A tryptophan sits on one of our target's helices, with a phenylalanine beside it and a run of acidic residues just beyond. That is the site we are looking at, on a nucleotidyltransferase domain-containing protein from Bacteroidota, and our binder is an antibody Fv. Every structure and outcome here is computed, and none of these antibodies has been made or measured.

Here is the target: MSFGLPESLTEKITSILQNHSEVEEALIYGSRAKGNYREGSDIDMVLKGEQLNETIRNQIFWEIDELNSPYTLDLSIYHQITSQELIQHIDRVGKSLYSPNKQADRI

And here is the starting antibody: VH: EVQLVQSGAEVKKPGESLKISCKGSGYTPTIKQIGWVRQMPGKGLEWMGDINLKQSVATYSEKFKVQVTISADKSISTAYLQWSSLKASDTAMYYCARLYYFTLLDDEEFKDYWGQGTLVTVSS VL: DIVMTQTPLSLSVTPGQPASISCRSSQSLLESNGNTYLHWYLQKPGQSPQLLIYKASNRASGVPDRFSGSGSGTDFTLKISRVEAEDVGVYYCSQGHRFPLTFGQGTKVEIK

A model of the two together, with the target as the first chain:
Amino acid sequence: MSFGLPESLTEKITSILQNHSEVEEALIYGSRAKGNYREGSDIDMVLKGEQLNETIRNQIFWEIDELNSPYTLDLSIYHQITSQELIQHIDRVGKSLYSPNKQADRI
Amino acid sequence: EVQLVQSGAEVKKPGESLKISCKGSGYTPTIKQIGWVRQMPGKGLEWMGDINLKQSVATYSEKFKVQVTISADKSISTAYLQWSSLKASDTAMYYCARLYYFTLLDDEEFKDYWGQGTLVTVSS
Amino acid sequence: DIVMTQTPLSLSVTPGQPASISCRSSQSLLESNGNTYLHWYLQKPGQSPQLLIYKASNRASGVPDRFSGSGSGTDFTLKISRVEAEDVGVYYCSQGHRFPLTFGQGTKVEIK
Repeated sequence: MSFGLPESLTEKITSILQNHSEVEEALIYGSRAKGNYREGSDIDMVLKGEQLNETIRNQIFWEIDELNSPYTLDLSIYHQITSQELIQHIDRVGKSLYSPNKQADRI
Repeated sequence: EVQLVQSGAEVKKPGESLKISCKGSGYTPTIKQIGWVRQMPGKGLEWMGDINLKQSVATYSEKFKVQVTISADKSISTAYLQWSSLKASDTAMYYCARLYYFTLLDDEEFKDYWGQGTLVTVSS
Repeated sequence: DIVMTQTPLSLSVTPGQPASISCRSSQSLLESNGNTYLHWYLQKPGQSPQLLIYKASNRASGVPDRFSGSGSGTDFTLKISRVEAEDVGVYYCSQGHRFPLTFGQGTKVEIK
């Protein structure tokens, strides 16, 4: 379940996100969420969480960038997006990559 | 061999602007970020911020984010620290550094790099 | 912000005697992967800081085995088993767990 991404990469990304309790959910949007991506398509990812700020986003970005994947990451914070068109796109097509609350419910 | 080389000492008056530099030399692809650390006379180390050279995006300590600007020129592997208006309280040693923190799973060793420091003296 | 608190702030040691420096973080520095991003630096007089210990207990390259680090979670210790003249300077703990990166206040080590 990979958005056209290697499972090893998505596992590393979710492992990074687990260390940031401020992240309540991470969604993939854009072509990888719609399924019309090409091999070189960006990873368009948005983070949800009320405690997220630019410092936290920058750290997560650097941690993912250090994985040295061939993909370009576009990382944003949902509550900081001002474009209504982008918000509507994410709300319509966004698919969860990481949702720790759902995993916690299984206990 | 990787080195960080900083611009020379500066003597300035309050209200003047200043831009100091930190240049990576040697095998520059290994330097992906450069941080700045302040040391006031007789005081400890304070992290001011880091810049990601790939995206030229800086992350600041809250204390410093309105006082300085951190920038970079990736084409010459150089980071900058600049003030628009110096104060006497800006008198300090300023180090640039490539520090290992939270991310690097380098299999061989944890290794940091520090510049030699730039002494900035601001006095009337 | 993660506050790093060192004790003592100053230490005067007879050569050949042991020394111990404590560092406490305001939050756990332990990651889910088992790593602890606590580092120790030495700044010798007139020099830039240099890494001594990384990830709480690992000696950096070229660091003598008389230096050791221990601790986990929020409480950490740097030990020098036999202090030598070249060990004088200021020792800092730092956390590399979260931005903003933070340092302890420093512990000045002198020879009596």

Numbering runs sequentially along each chain, with no antibody scheme, and I call the antibody's residues heavy or light. At the start, the target's tryptophan, W62, is surrounded by all three heavy CDR loops and CDR-L3, while CDR-L1 reaches target N19 on another helix. Each trial alters the best design so far, which I call the working design.

The first trial pairs heavy T59L with heavy F102T. The threonine, in CDR-H2, rests on target T55 and hydrogen-bonds to target N58, while the phenylalanine, in CDR-H3, lies against target Q59 and E63. Against the working design, the pair is predicted to make a far poorer binder. No reliable bound structure emerges. Losing the hydroxyl or the ring could be responsible, but we cannot separate them, and we keep neither mutation.

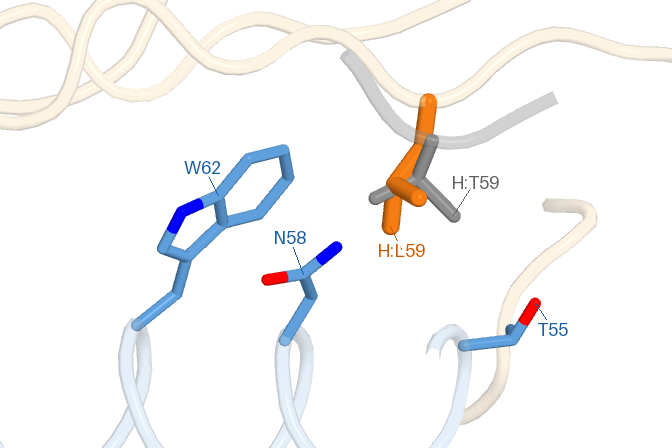
Heavy T59L is shown with the old side chain in gray, the new one in orange, and target T55, N58 and W62 in blue. These views use one predicted model apiece and draw its polar contacts as dashes; the text follows the consensus of the predictions, so the two can differ.

Next is light E31N, in CDR-L1, where the glutamate leans on target N19. With this mutation on the antibody, predicted binding is up, and the variant becomes our working design. The asparagine hydrogen-bonds to target N19, and neighboring light S32 gains hydrogen bonds to target S15, although light R98 loses its bond to the target N19 backbone. A short amide, able both to donate and to accept hydrogen bonds, probably suits this polar spot better than a long carboxylate.

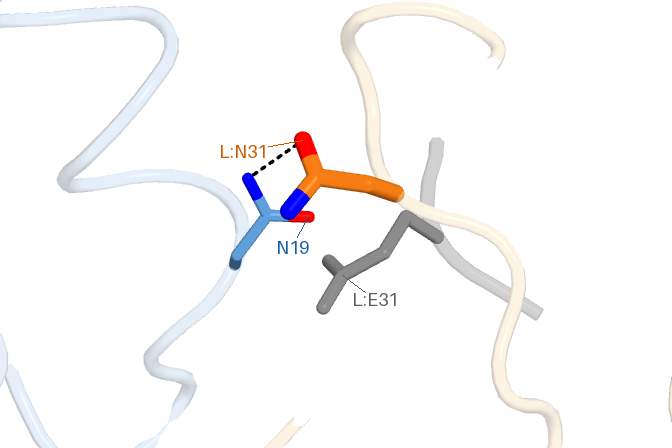
Light E31N is shown beside target N19.

Now take heavy D50E with heavy F102M. The aspartate, in CDR-H2, only grazes target W62, while the phenylalanine now covers target Q59, W62 and E63. Once these mutations are made, the modelled interaction is severely undermined, so we drop them. The antibody cannot be placed with confidence. A flexible methionine may be a poor substitute for a flat ring, though the longer acid could also crowd the tryptophan.

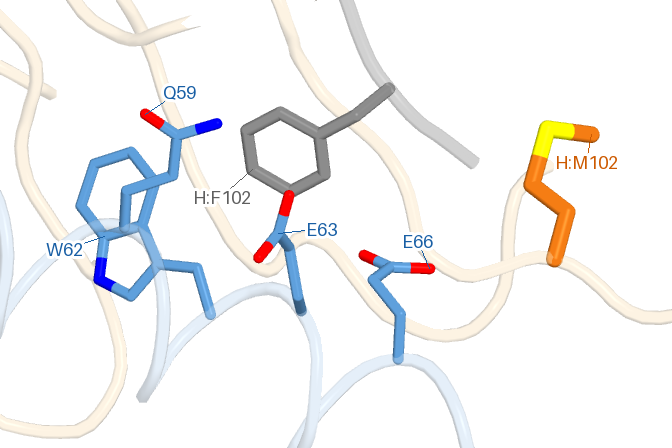
Heavy F102M is laid onto the working design's pose, with target Q59, W62, E63 and E66.

The fourth trial is heavy Y101D, replacing a CDR-H3 tyrosine that sits against target W62. Modelling it suggests much poorer binding, and the tyrosine stays. There is no trustworthy complex to inspect, but this time a single mutation is responsible. My inference is that a negative charge is unwelcome against the tryptophan, so close to the target's acidic E63, D65 and E66.

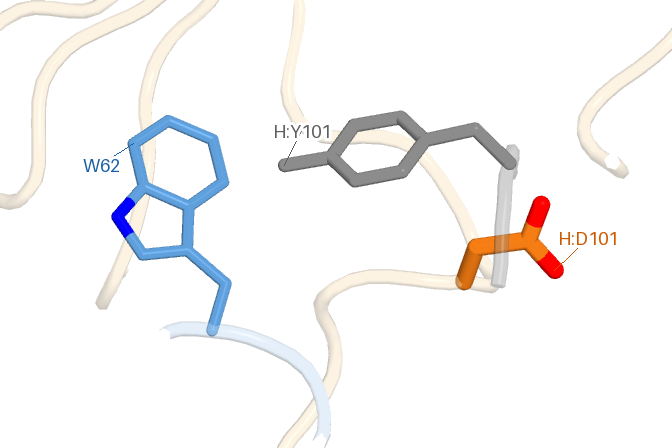
Heavy Y101D is laid onto the working design's pose, next to target W62.

Then come heavy Q33N and heavy T59I. The glutamine, in CDR-H1, has no consistent contact at this stage, and the threonine still touches target T55 and bonds to target N58. What happens to predicted binding is that it goes down, so both are set aside. The asparagine just brushes target E66, and the isoleucine lies against target N58 and W62. Its side chain cannot supply the threonine's hydrogen bond, a plausible cost, although either mutation could be to blame.

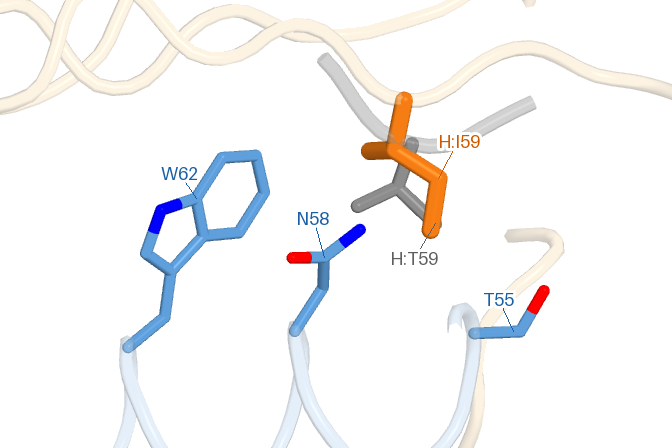
Heavy T59I is shown with target T55, N58 and W62.

The sixth trial combines heavy A58I and light F99L. The alanine, in CDR-H2, hardly reaches target N58. The phenylalanine, in CDR-L3, contacts target T55, Q59 and W62, and its backbone bonds to that glutamine. Carrying both mutations, the antibody is improved in predicted binding, and we take it forward. Heavy I58 makes a backbone hydrogen bond to target N58, while light L99 keeps the old contacts except target T55. Elsewhere, heavy K32 moves its salt bridge from target E66 to D65, heavy K54 loses its bridge to that aspartate, and heavy N52 meets target F61. The heavy loops seem to settle into a better fit, but neither mutation can claim that alone.

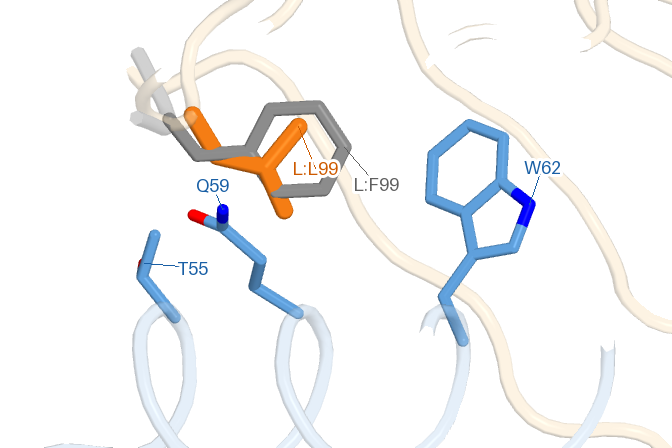
Light F99L is shown with target T55, Q59 and W62.

What about heavy Q33R with light H97L? The glutamine now rests on target W62, and the histidine, in CDR-L3, bonds through its backbone to target Q59. Compared with the working design, this is predicted to be a poorer binder, and we leave it behind. The leucine keeps the backbone bond, and the arginine keeps the tryptophan contact while adding a salt bridge to target E66. But heavy K32 loses its hold on target D65 and N68. One new bridge may not repay the loss of that neighboring network.

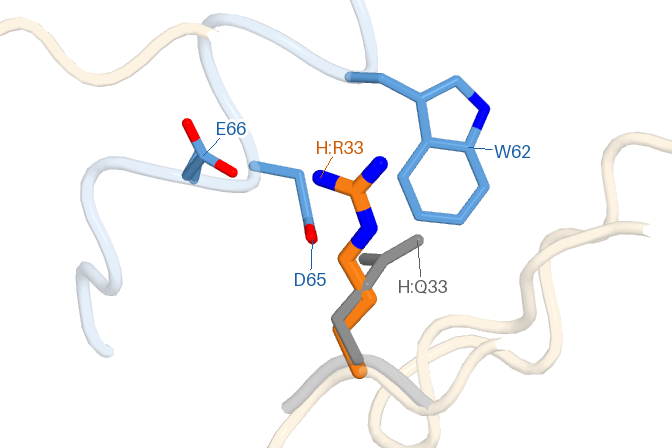
Heavy Q33R is shown with target W62, D65 and E66, the earlier antibody laid onto the new pose.

Trial eight brings heavy V57I and heavy Y101P. The valine, in CDR-H2, touches target F61, while the tyrosine by now has no stable contact. With these two on the antibody, computed binding is up, and this becomes the working design. The isoleucine stays on target F61 and the proline meets target W62, although heavy L104 lets go of target I16 and L67. The extra carbon may fill space, and proline may stiffen CDR-H3 while offering the tryptophan an uncharged surface. Their separate shares are unknown.

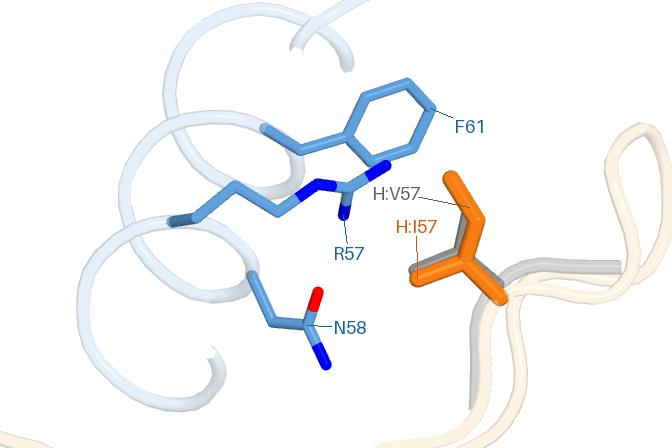
Heavy V57I is shown with target R57, N58 and F61.

We stay in CDR-H2 for heavy I57F, replacing the isoleucine that lies on target F61. Once this mutation is made, the predicted interaction is greatly weakened, so we keep isoleucine. The new ring sits against target R57 instead. Heavy N52 loses its hydrogen bond to target D65, and heavy T59 and light S32 each lose a contact too. The ring is probably too bulky for the original space and shifts the wider interface.

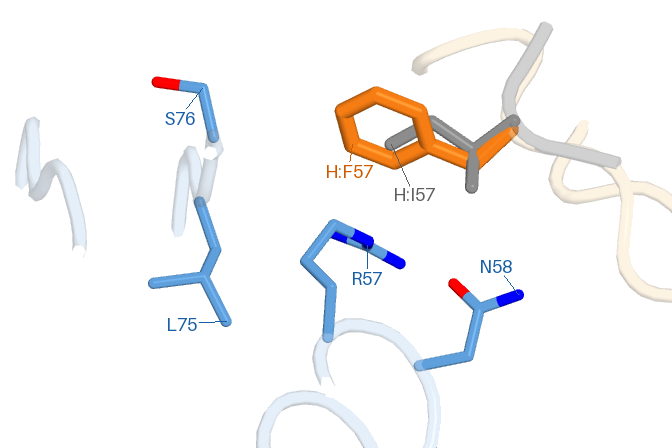
Heavy I57F is shown with target R57, N58, L75 and S76, the earlier antibody laid onto the new pose.

Next are heavy Q33P and heavy L99F. The glutamine lies against target W62, and the leucine, in CDR-H3, skims target W62 and E66. The calculation suggests far poorer binding, and neither is kept. Both new residues still reach the tryptophan, the phenylalanine only faintly, but two salt bridges disappear: heavy K32 to target D65, and heavy R98 to target E66. Each mutation adjoins one of those basic residues, so distorted loops are a reasonable guess.

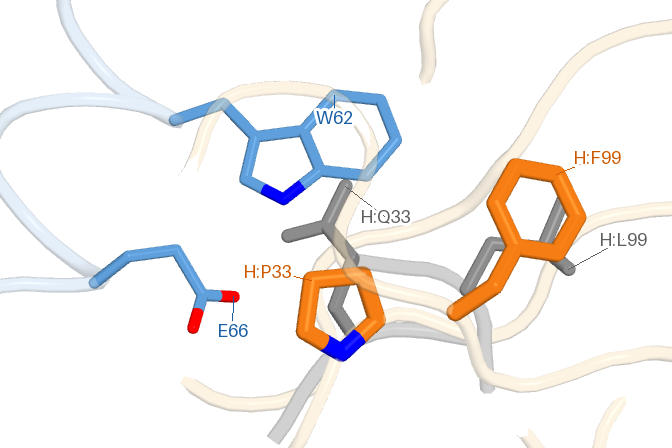
Heavy Q33P and heavy L99F are shown with target W62 and E66.

Trial eleven is light L101Y, in CDR-L3, where the leucine makes glancing contact with target W62. Predicted binding falls sharply, and the leucine stays. The tyrosine finds no lasting partner on the target. Heavy P101 slips from target W62 to E66, and heavy K32 loses its salt bridge to target D65. Perhaps the larger side chain disturbs how the two chains fit around the tryptophan.

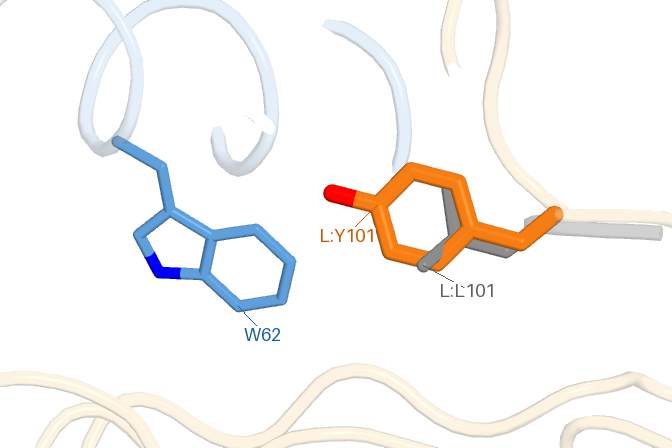
Light L101Y is shown near target W62.

Now consider heavy F102I with light L99W. The phenylalanine spans target Q59, W62 and E63, and the leucine touches the first two, with its backbone bonded to the glutamine. Carrying this pair, the antibody is expected to be badly impaired in binding, so we discard it. The isoleucine reaches only target E63. The new tryptophan keeps the leucine's contacts and adds target N58, while heavy D50 comes off target W62. Lost coverage on the heavy side and crowding on the light side could both contribute.

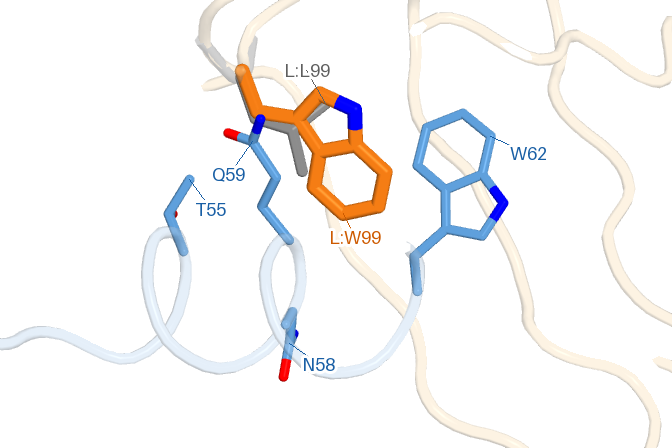
Light L99W is shown with target T55, N58, Q59 and W62.

Back in CDR-L1, light N31G removes a side chain that now rests against target N19. Against the working design, it is predicted to give a poorer binder, and we retain asparagine. Glycine scarcely reaches target N19, and light S32 and light R98 also stop packing there. The asparagine apparently helps hold this small cluster together.

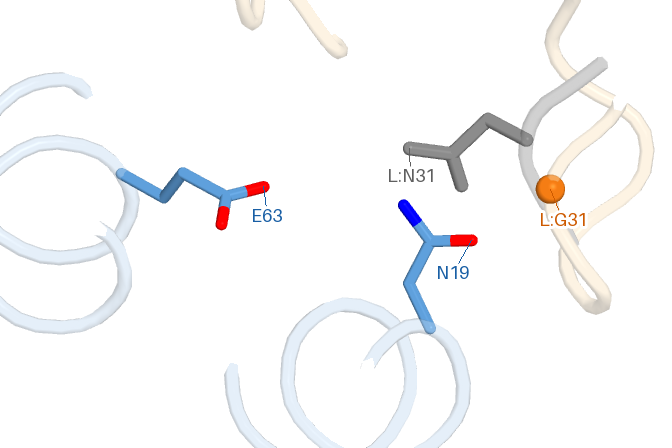
Light N31G is shown with target N19 and E63.

One position along is light S32T. The serine touches target N19 and makes hydrogen bonds involving both residues' backbones. With threonine in place, predicted binding is about flat, so the working design stands. Those bonds survive, and a contact with target Q18 appears. There seems to be room for the methyl group, but little reward for it.

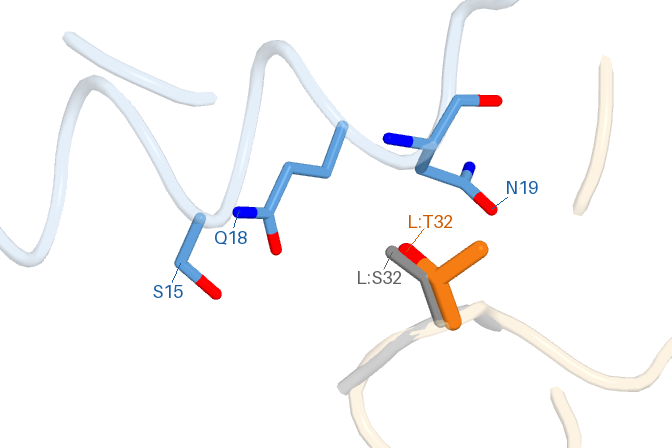
Light S32T is shown with target S15, Q18 and N19.

The best design overall is therefore the one from trial eight, predicted to bind far better than the start, with a confidently modelled interface. It carries heavy V57I, A58I and Y101P, and light E31N and F99L.

Here is its sequence: VH: EVQLVQSGAEVKKPGESLKISCKGSGYTPTIKQIGWVRQMPGKGLEWMGDINLKQSIITYSEKFKVQVTISADKSISTAYLQWSSLKASDTAMYYCARLYPFTLLDDEEFKDYWGQGTLVTVSS VL: DIVMTQTPLSLSVTPGQPASISCRSSQSLLNSNGNTYLHWYLQKPGQSPQLLIYKASNRASGVPDRFSGSGSGTDFTLKISRVEAEDVGVYYCSQGHRLPLTFGQGTKVEIK

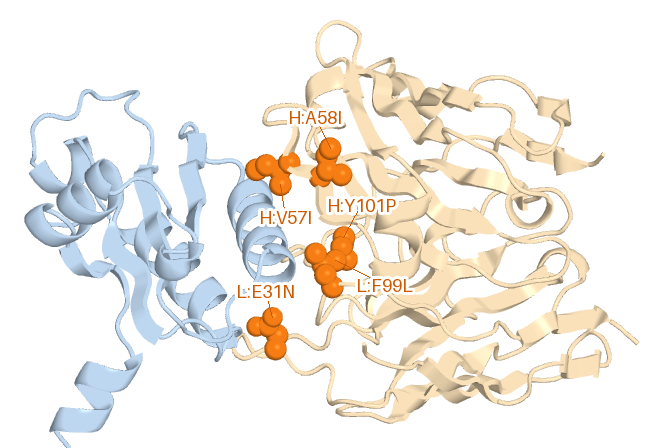
The whole final complex is shown with the target in pale blue, the antibody in pale orange, and side chains that differ from the start as orange spheres.

So what does this target want? The predictions favor a close fit around target W62, with phenylalanine at heavy 102, proline at heavy 101, glutamine at heavy 33 and leucine at light 99, plus a modest branched side chain at heavy 57 against target F61. Several of those preferences rest on paired mutations, so hold them loosely.

Around that core, they favor polar partners: heavy K32 and heavy R98 for target D65 and E66, heavy T59 and the backbone of heavy I58 for target N58, and the CDR-L3 backbone for target Q59. Target N19 is best served by asparagine at light 31, with serine or threonine at light 32. They disfavor an acid at heavy 101, aromatic bulk at heavy 57 or light 101, glycine at light 31, and new contacts that come at the expense of the bonds to target D65.